# Fitting an antibody to a bacterial plasmid stabilization protein

The binder covers a largely helical surface of a bacterial plasmid stabilization protein, where acidic side chains lie beside a hydrophobic patch. It also reaches nearby strands and the target's C-terminal tail.

Target sequence: MTDSAEQDLVDIWCFIAQDNRRAASKLIREIEGRFATVQAHPEIGPRRERLAPGLRAHFHRDYVLYYLFTDEEVIIVRVVHGARDVRALTFDEGTQ

The binder is an antibody Fv, with heavy chain (HC) and light chain (LC) each numbered sequentially.

Starting design: VH: EVQLVQSGAEVKKPGESLKISCKGSGYNVADYRLGWVRQMPGKGLEWMGIIRLSHGFSRYSPSFQGQVTISADKSITTAYLQWSSLKASDTAMYYCAREGSFFQPKNNQLWGQGTLVTVSS VL: DIVMTQTPLSSPVTLGQPASISCRSSQSLPEFLDRRFLSWLQQRPGQPPRLLIYEASKRASGVPDRFSGSGAGTDFTLKISRVEAEDVGVYYCMQNLQFPHTFGGGTKVEIK

This is the structural model for those sequences.
């Protein structure tokens, strides 16, 4: 998981926890559970090449998990609410 | 023993390139992220950006985006901070610092000894 | 960006007397997974920073118990119960909940 994806989860939690910490924590656990699905079947998510090369999306409730994958790993790069303007999103740079 | 060892002091002229390093030892790099911090002479600390050696993805403070490049070589547990064209205003002490992630909390932040970069005619 | 404001800028203290340093954030720093993302660093003259306090109140390994941290939300405090000569230096608060991570301006502790 990239640092931007982790920050997205922190931001989601903080927003919901203002009203309900238990619901906020439950949602984060559910989203993390979706990582296993993406790891098992990384090709299942639709392509989002216009946002970044090789990018895919996976959906959970009102949230979108954006990810990249190779033969060796799956990298969660962003987690965003589906109503958000995705054109304003930035993605972390790979430098290896 | 856990250590962050930085490369030695540099004296450069404006317009030259530079790449400084921070090598970690004694810890599992997958559990941590590594940040770069600038301290200008007589000033406080400024966070520049971070990187995870596990996958090499980096994120920058807006003030430093496009000004420097943060990179890593996972095989030797080393992170780098790089300028393509130094300015006199880049004269500062540069620290690397290790910290835990939000989901893999670790109770210790560790700092390198610093690399003094002097840029002058 | 979250602005971290420290007071005082300088804290001259008589040996053996207490010191208190305040750090205020421009936005609340809520707990995430029961953790606070506020740290205190010490930088002795000529040395790199070192971690004193993490999660607002937890002492890092090897830090004497005369150092204590407290606070929540926007207001955080570092206290030194009895200042010793080795405590001279600059103290920084830092938040690492939100990008970019930000530091306070620093508080210089010195012996009168």
């Amino acid at each position: 998981m990239t640092d931007s994806a982790e920050q997205d989860l922190v931001d989601i939690w903080c927003f919901i926890a203002q009203d309900n910490r238990r619901a906020a924590s439950k949602l984060i656990r559910e989203i993390e559970g979706r990582f296993a699905t993406v790891q098992a079947h990384p090709e299942i998510g639709p392509r989002r090449e216009r946002l970044a090369p090789g990018l895919r999306a996976h959906f959970h409730r009102d949230y979108v998990l954006y990810y990249l994958f190779t033969d060796e790993e799956v990298i969660i790069v962003r987690v965003v609410h589906g109503a958000r303007d995705v054109r304003a999103l930035t993605f972390d740079e790979g430098t290896q | 023993e856990v250590q962050l060892v930085q490369s030695g002091a540099e004296v450069k002229k404006p317009g030259e390139s530079l790449k400084i390093s921070c090598k970690g030892s004694g810890y599992n790099v997958a559990d941590y992220r590594l940040g770069w911090v600038r301290q200008m002479p007589g000033k406080g600390l400024e966070w520049m950006g971070i990187i995870r050696l596990s996958h090499g993805f980096s994120r920058y403070s807006p003030s430093f985006q496009g000004q420097v490049t943060i990179s890593a070589d996972k095989s030797i547990t080393t992170a780098y901070l790089q300028w393509s064209s130094l300015k006199a205003s880049d004269t500062a002490m540069y620290y690397c610092a290790r910290e835990g992630s939000f989901f893999q909390p670790k109770n210790n932040q560790l700092w390198g000894q610093g690399t003094l970069v002097t840029v002058s005619s | 960006d979250i602005v971290m404001t420290q007071t005082p800028l300088s804290s001259p203290v008589t040996l053996g007397q207490p010191a208190s340093i305040s750090c205020r954030s421009s936005q609340s720093l809520p707990e995430f997974l029961d953790r606070r993302f506020l740290s205190w660093l010490q930088q002795r003259p000529g040395q790199p920073p070192r971690l004193l306090i993490y999660e607002a109140s937890k002492r890092a390994s090897g830090v004497p118990d005369r150092f204590s941290g407290s606070g929540a939300g926007t207001d955080f405090t570092l206290k030194i119960s009895r200042v010793e000569a080795e405590d001279v230096g600059v103290y920084y608060c830092m938040q690492n909940l939100q990008f970019p991570h930000t530091f306070g301006g620093g508080t210089k502790v010195e012996i009168k």

At the start, HC R33 and HC R52 form salt bridges near the target's N terminus, while HC F102, HC F103 and LC F32 lie against its helices. All structures and effects described here come from computational prediction, not measurement.

## Mutant 1

The mutations are R to Q at HC position 52, R to Y at HC position 59, and F to Y at LC position 32. HC R52 forms salt bridges with target D3 and E6, HC R59 grazes target D3, S4, Q7 and D92, and LC F32 rests against target V10 and W13.

Predicted binding is weaker than for the starting design, which remains the running best. No reliable complex emerges. Losing the salt bridges is a plausible cause, but the mutations cannot be separated.

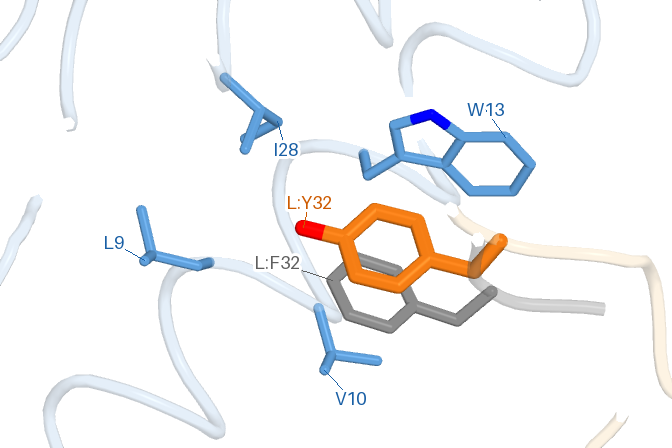
F to Y at LC position 32, with the old side chain gray, the new one orange, and target L9, V10, W13 and I28 blue. Throughout, dashed lines are the polar contacts of just the one model drawn; only those that persist from model to model count as bonds in the text.

## Mutant 2

This mutant combines F to Y at HC position 103, F to W at LC position 32, and F to S at LC position 99. HC F103 contacts target M1, E6, L9, I28 and E32, and LC F32 meets target V10 and W13. LC F99 touches target D3 and makes a backbone hydrogen bond to target Q7.

The combination is predicted to be damaging. Its placement is uncertain, though altering three aromatic side chains together may disturb the fit.

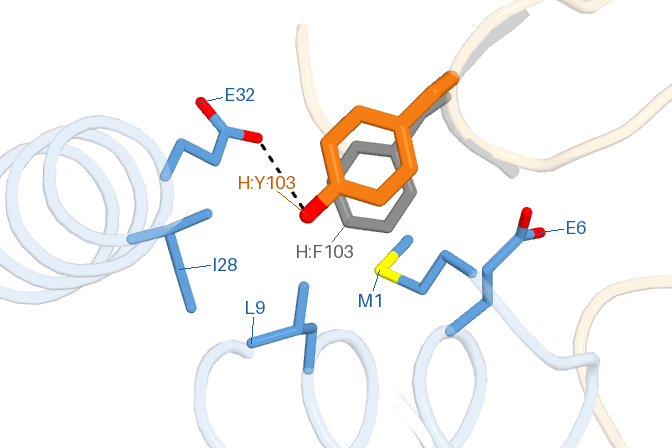
F to Y at HC position 103, beside target M1, E6, L9, I28 and E32.

## Mutant 3

Here S to L at HC position 54 accompanies F to W at LC position 32. The serine only brushes target Q96, while the phenylalanine sits on target V10 and W13.

The pair comes out behind in the prediction, without a dependable binding geometry. Tryptophan may be too bulky here, although the leucine could also be responsible.

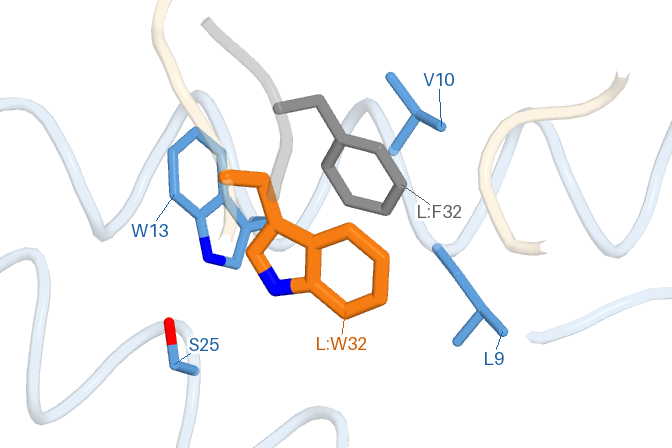
F to W at LC position 32, near target L9, V10, W13 and S25.

## Mutant 4

The mutations are I to P at HC position 51, G to I at HC position 56, and F to Y at LC position 32. HC I51 lightly touches target T95, HC G56 hydrogen bonds to that residue backbone to backbone, and LC F32 covers target V10 and W13.

Together they are expected to hurt. New contacts cannot be assigned, but proline and isoleucine both restrict the backbone and might reshape the HC loop beside the target's tail.

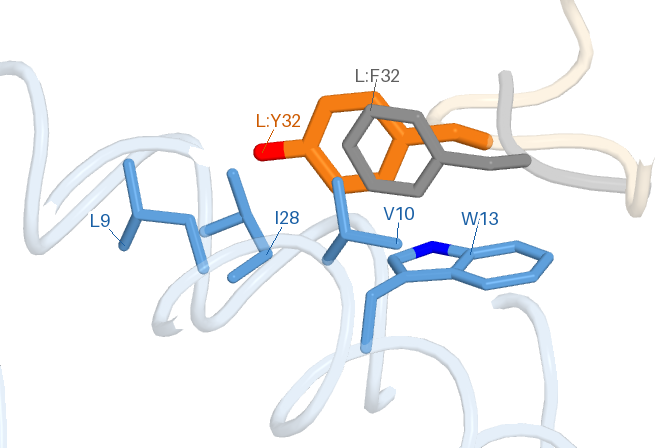
F to Y at LC position 32, with target L9, V10, W13 and I28.

## Mutant 5

The only mutation is I to R at HC position 51, where the isoleucine has marginal contact with target T95.

This is predicted to impair binding, and the complex becomes uncertain. So faint a contact does not explain the result. The isoleucine may instead support the antibody's own fold.

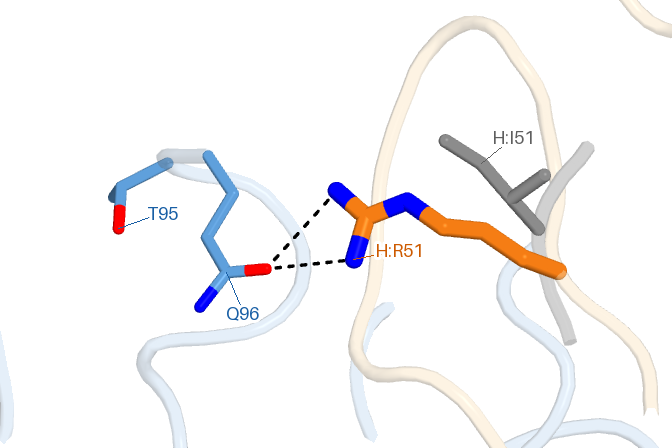
I to R at HC position 51, near target T95 and Q96.

## Mutant 6

This mutant carries R to N at HC position 33, F to Y at HC position 103, and Q to R at LC position 98. HC R33 forms a salt bridge with target D3, HC F103 lies among target M1, E6, L9, I28 and E32, and LC Q98 hydrogen bonds to target Q7 and D11.

Predicted binding is weaker, with no trustworthy arrangement to inspect. A lost charge pair or a buried hydroxyl could contribute, but no single mutation can be blamed.

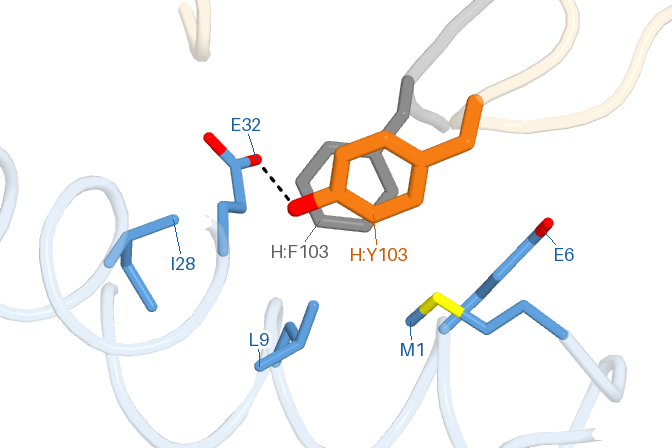
F to Y at HC position 103, among target M1, E6, L9, I28 and E32.

## Mutant 7

The mutation is D to E at LC position 34, whose aspartate forms a salt bridge with target R21.

It is predicted to be tolerated, with no clear gain, so the running best stands. LC E34 only skims target W13 and R21. The salt bridge fades at no evident cost, suggesting that it contributes little.

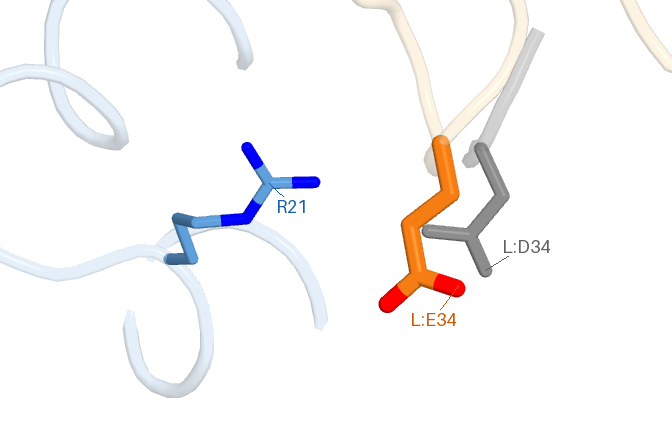
D to E at LC position 34, beside target R21.

## Mutant 8

Here I to R at HC position 50 joins F to Y at LC position 32. The isoleucine leans on target D3, and the phenylalanine on target V10 and W13.

The mutant falls behind in the prediction and cannot be placed with confidence. Arginine near an aspartate looks attractive, but it may lack room, or the tyrosine may be the problem.

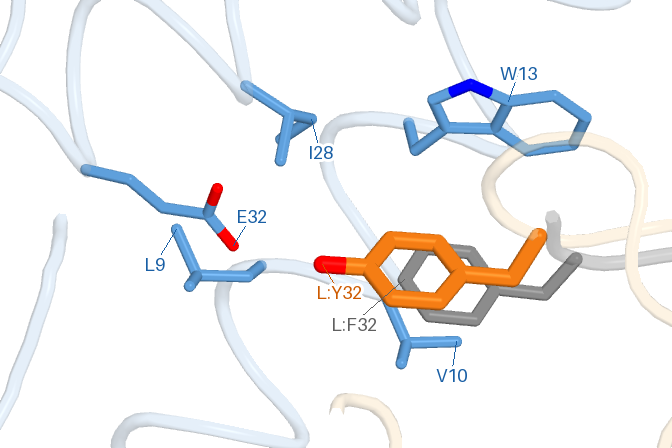
F to Y at LC position 32, near target L9, V10, W13, I28 and E32.

## Mutant 9

The single mutation is R to Q at HC position 59. This arginine makes glancing contacts with target D3, S4, Q7 and D92.

The mutation is expected to hurt, and no convincing complex results. Charges attract without close contact, so the arginine may help by complementing the nearby aspartates.

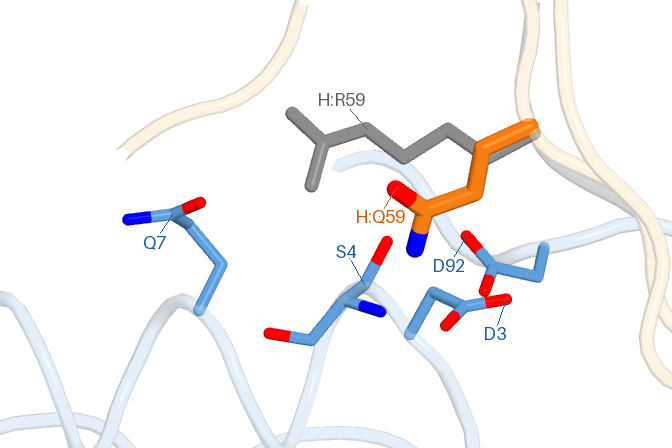
R to Q at HC position 59, overlaid on the earlier design's pose with target D3, S4, Q7 and D92.

## Mutant 10

All the mutations are in the HC: H to L at position 55, G to N at position 56, and S to Y at position 101. HC H55 hydrogen bonds to the backbone of target M1 and contacts target T2 and I75. HC G56 bonds through its backbone to target T95, and HC S101 just reaches target E6.

The set is predicted to be damaging, leaving the geometry unresolved. Leucine cannot make histidine's side-chain hydrogen bond, which is one of several possible causes.

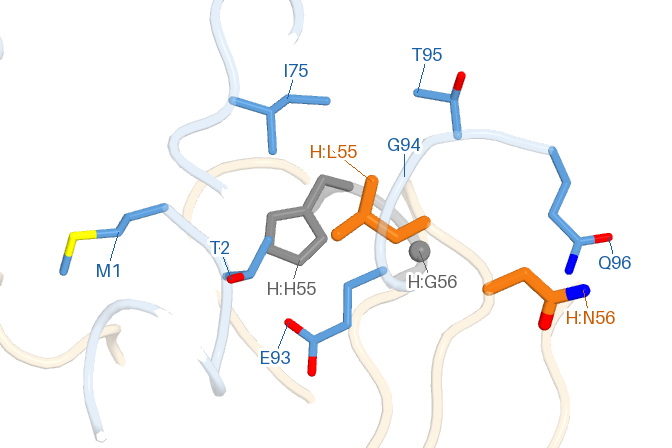
H to L at HC position 55 and G to N at HC position 56, near target M1, T2, I75 and T95.

## Mutant 11

The mutations are L to V at HC position 53, G to K at HC position 56, and D to L at LC position 34. The backbones of HC L53 and HC G56 hydrogen bond to target Q96 and T95 respectively, and LC D34 pairs with target R21.

Predicted binding is weaker, and the new contacts are unclear. Every replacement of HC G56 has accompanied a setback, hinting that glycine's flexibility matters, but none is tested alone.

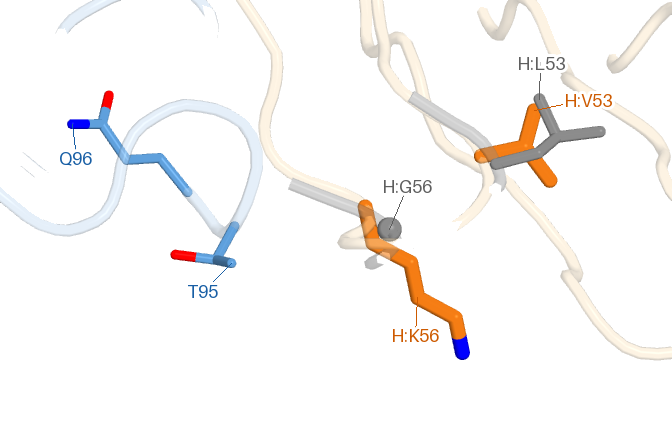
G to K at HC position 56 and L to V at HC position 53, beside target T95 and Q96.

## Mutant 12

This mutant has only F to S at LC position 32, where the ring lies against target V10 and W13.

The mutation is predicted to impair binding and yields no reliable structure of the complex. Small, polar serine probably cannot cover this hydrophobic patch. The starting design is still the running best.

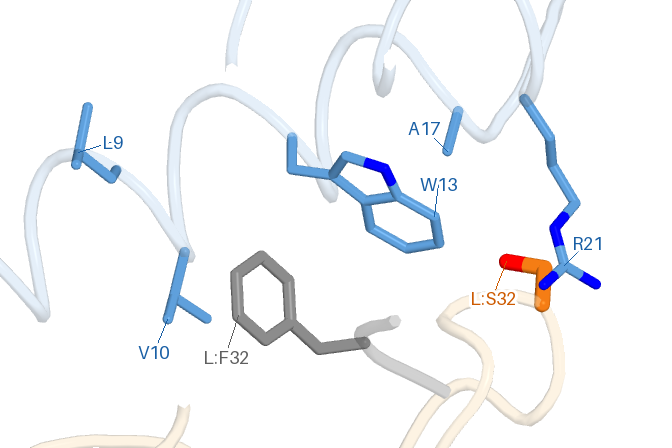
F to S at LC position 32, overlaid on the earlier design's pose with target L9, V10, W13, A17 and R21.

## Mutant 13

The mutation is Q to R at LC position 98, where glutamine hydrogen bonds to target Q7 and D11.

It is predicted to improve binding, and this mutant becomes the running best. LC R98 forms a salt bridge with target D11 and lies along target V10. Arginine likely suits the spot because its charged tip meets the acid while its aliphatic stem covers the valine.

Elsewhere, LC F32 gains contact with target L9, and LC L33 with target I28. Target E6 loses a backbone hydrogen bond from HC F102 and contact with HC F103. The result suggests that mutant 6 suffers from its other mutations or from the combination.

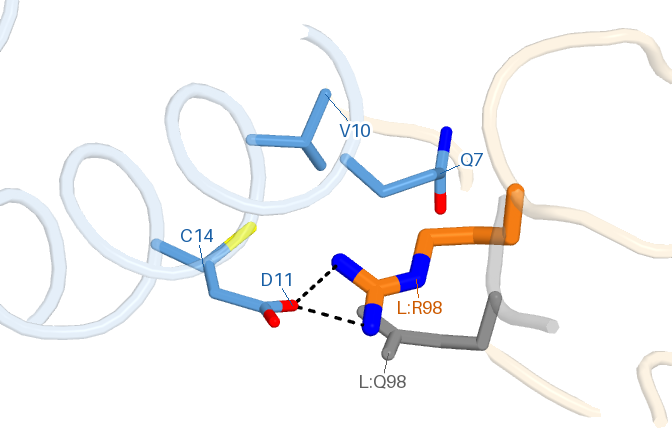
Q to R at LC position 98, with target Q7, V10, D11 and C14.

## Mutant 14

Added to LC R98 are F to V at HC position 102, F to L at HC position 103, and F to H at LC position 99. In the running best, HC F102 contacts target E6 and V10, and HC F103 contacts target M1, L9, I28 and E32. LC F99 rests on target Q7 and makes a backbone hydrogen bond to it.

This mutant comes out ahead in the prediction, and all three mutations are carried forward. HC V102 keeps the same partners, HC L103 settles against target E6 and L9, and LC H99 adds target D3 while retaining its interactions with Q7.

HC Y60 now reaches target Q96, and LC L33 reaches target S25. Target D3 loses its contact with HC I50 and its salt bridge with HC R52, and HC H55 loses its hydrogen bond to target M1. Smaller side chains may let the loops seat better, but the credit belongs to the set.

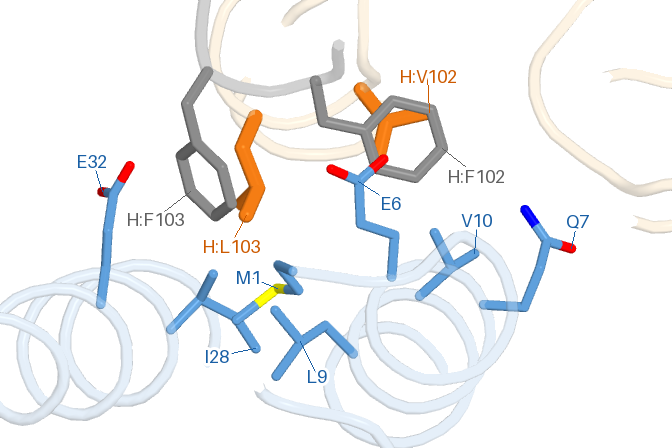
F to L at HC position 103 and F to V at HC position 102, near target M1, E6, L9 and V10.

## Mutant 15

The mutations are E to D at LC position 31 and K to N at LC position 58. LC E31 holds target R21 through a salt bridge and a backbone hydrogen bond, while LC K58 has no consistent target contact.

The pair is predicted to be advantageous and enters the running best. LC D31 keeps the salt bridge without the backbone bond, and LC N58 has no lasting contact either.

HC R52 recovers its salt bridge with target D3, HC H55 its hydrogen bond to target M1, and LC R98 its contact with target V10. HC R33 loses a salt bridge with target E6, while HC F57 and HC Y60 lose contact with target E93 and Q96 respectively. The shorter acid may shift how the antibody sits, though neither mutation is isolated.

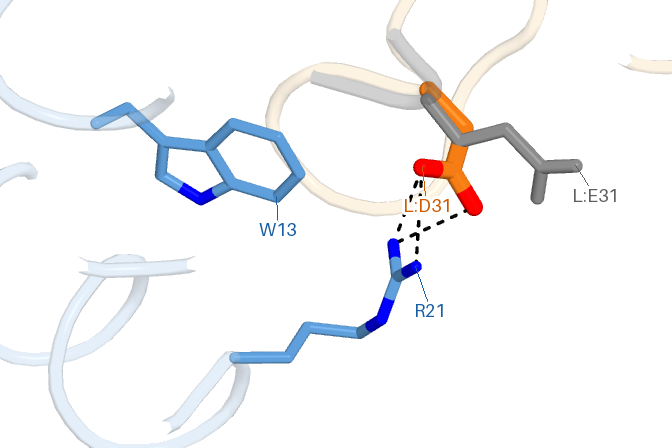
E to D at LC position 31, beside target W13 and R21.

## What this target wants from a binder

Mutant 15 is the best design overall, carrying HC V102 and L103 with LC D31, N58, R98 and H99. Its predicted binding is far stronger than that of the starting design, although the modelled interface is only moderately confident.

Final design: VH: EVQLVQSGAEVKKPGESLKISCKGSGYNVADYRLGWVRQMPGKGLEWMGIIRLSHGFSRYSPSFQGQVTISADKSITTAYLQWSSLKASDTAMYYCAREGSVLQPKNNQLWGQGTLVTVSS VL: DIVMTQTPLSSPVTLGQPASISCRSSQSLPDFLDRRFLSWLQQRPGQPPRLLIYEASNRASGVPDRFSGSGAGTDFTLKISRVEAEDVGVYYCMQNLRHPHTFGGGTKVEIK

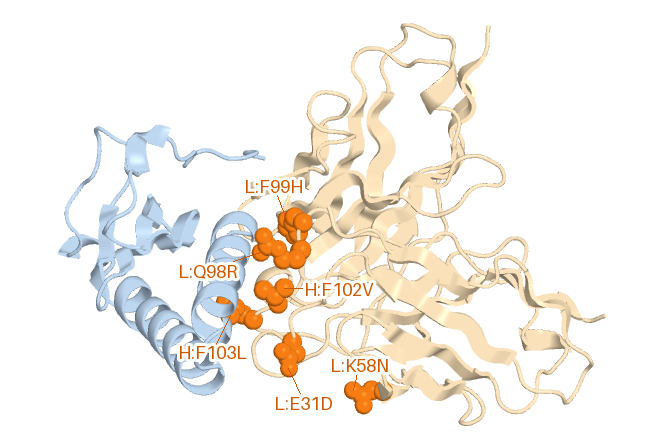
The final complex, with the target pale blue, the binder pale orange, and side chains that differ from the start as orange spheres.

The predictions favor complementary charges around a hydrophobic center. Arginines at HC positions 33 and 52 meet the acidic patch of target D3 and E6, and an aspartate at LC position 31 meets target R21. Arginine at LC position 98, paired with target D11, is the only mutation predicted to help on its own.

In the center, they favor phenylalanine at LC position 32 against target L9, V10, W13 and I28, with LC L33 alongside. Compact aliphatic residues at HC positions 102 and 103 and histidine at LC position 99 are favored as a group. HC H55 and HC F57 supply rings that cover target T2 and I75.

The predictions argue against serine at LC position 32, arginine at HC position 51 and glutamine at HC position 59, even though the last two replace residues with little initial target contact. Larger aromatics at LC position 32, tyrosine at HC position 103 and replacements of HC G56 also look unfavorable, but that evidence comes only from combined mutations.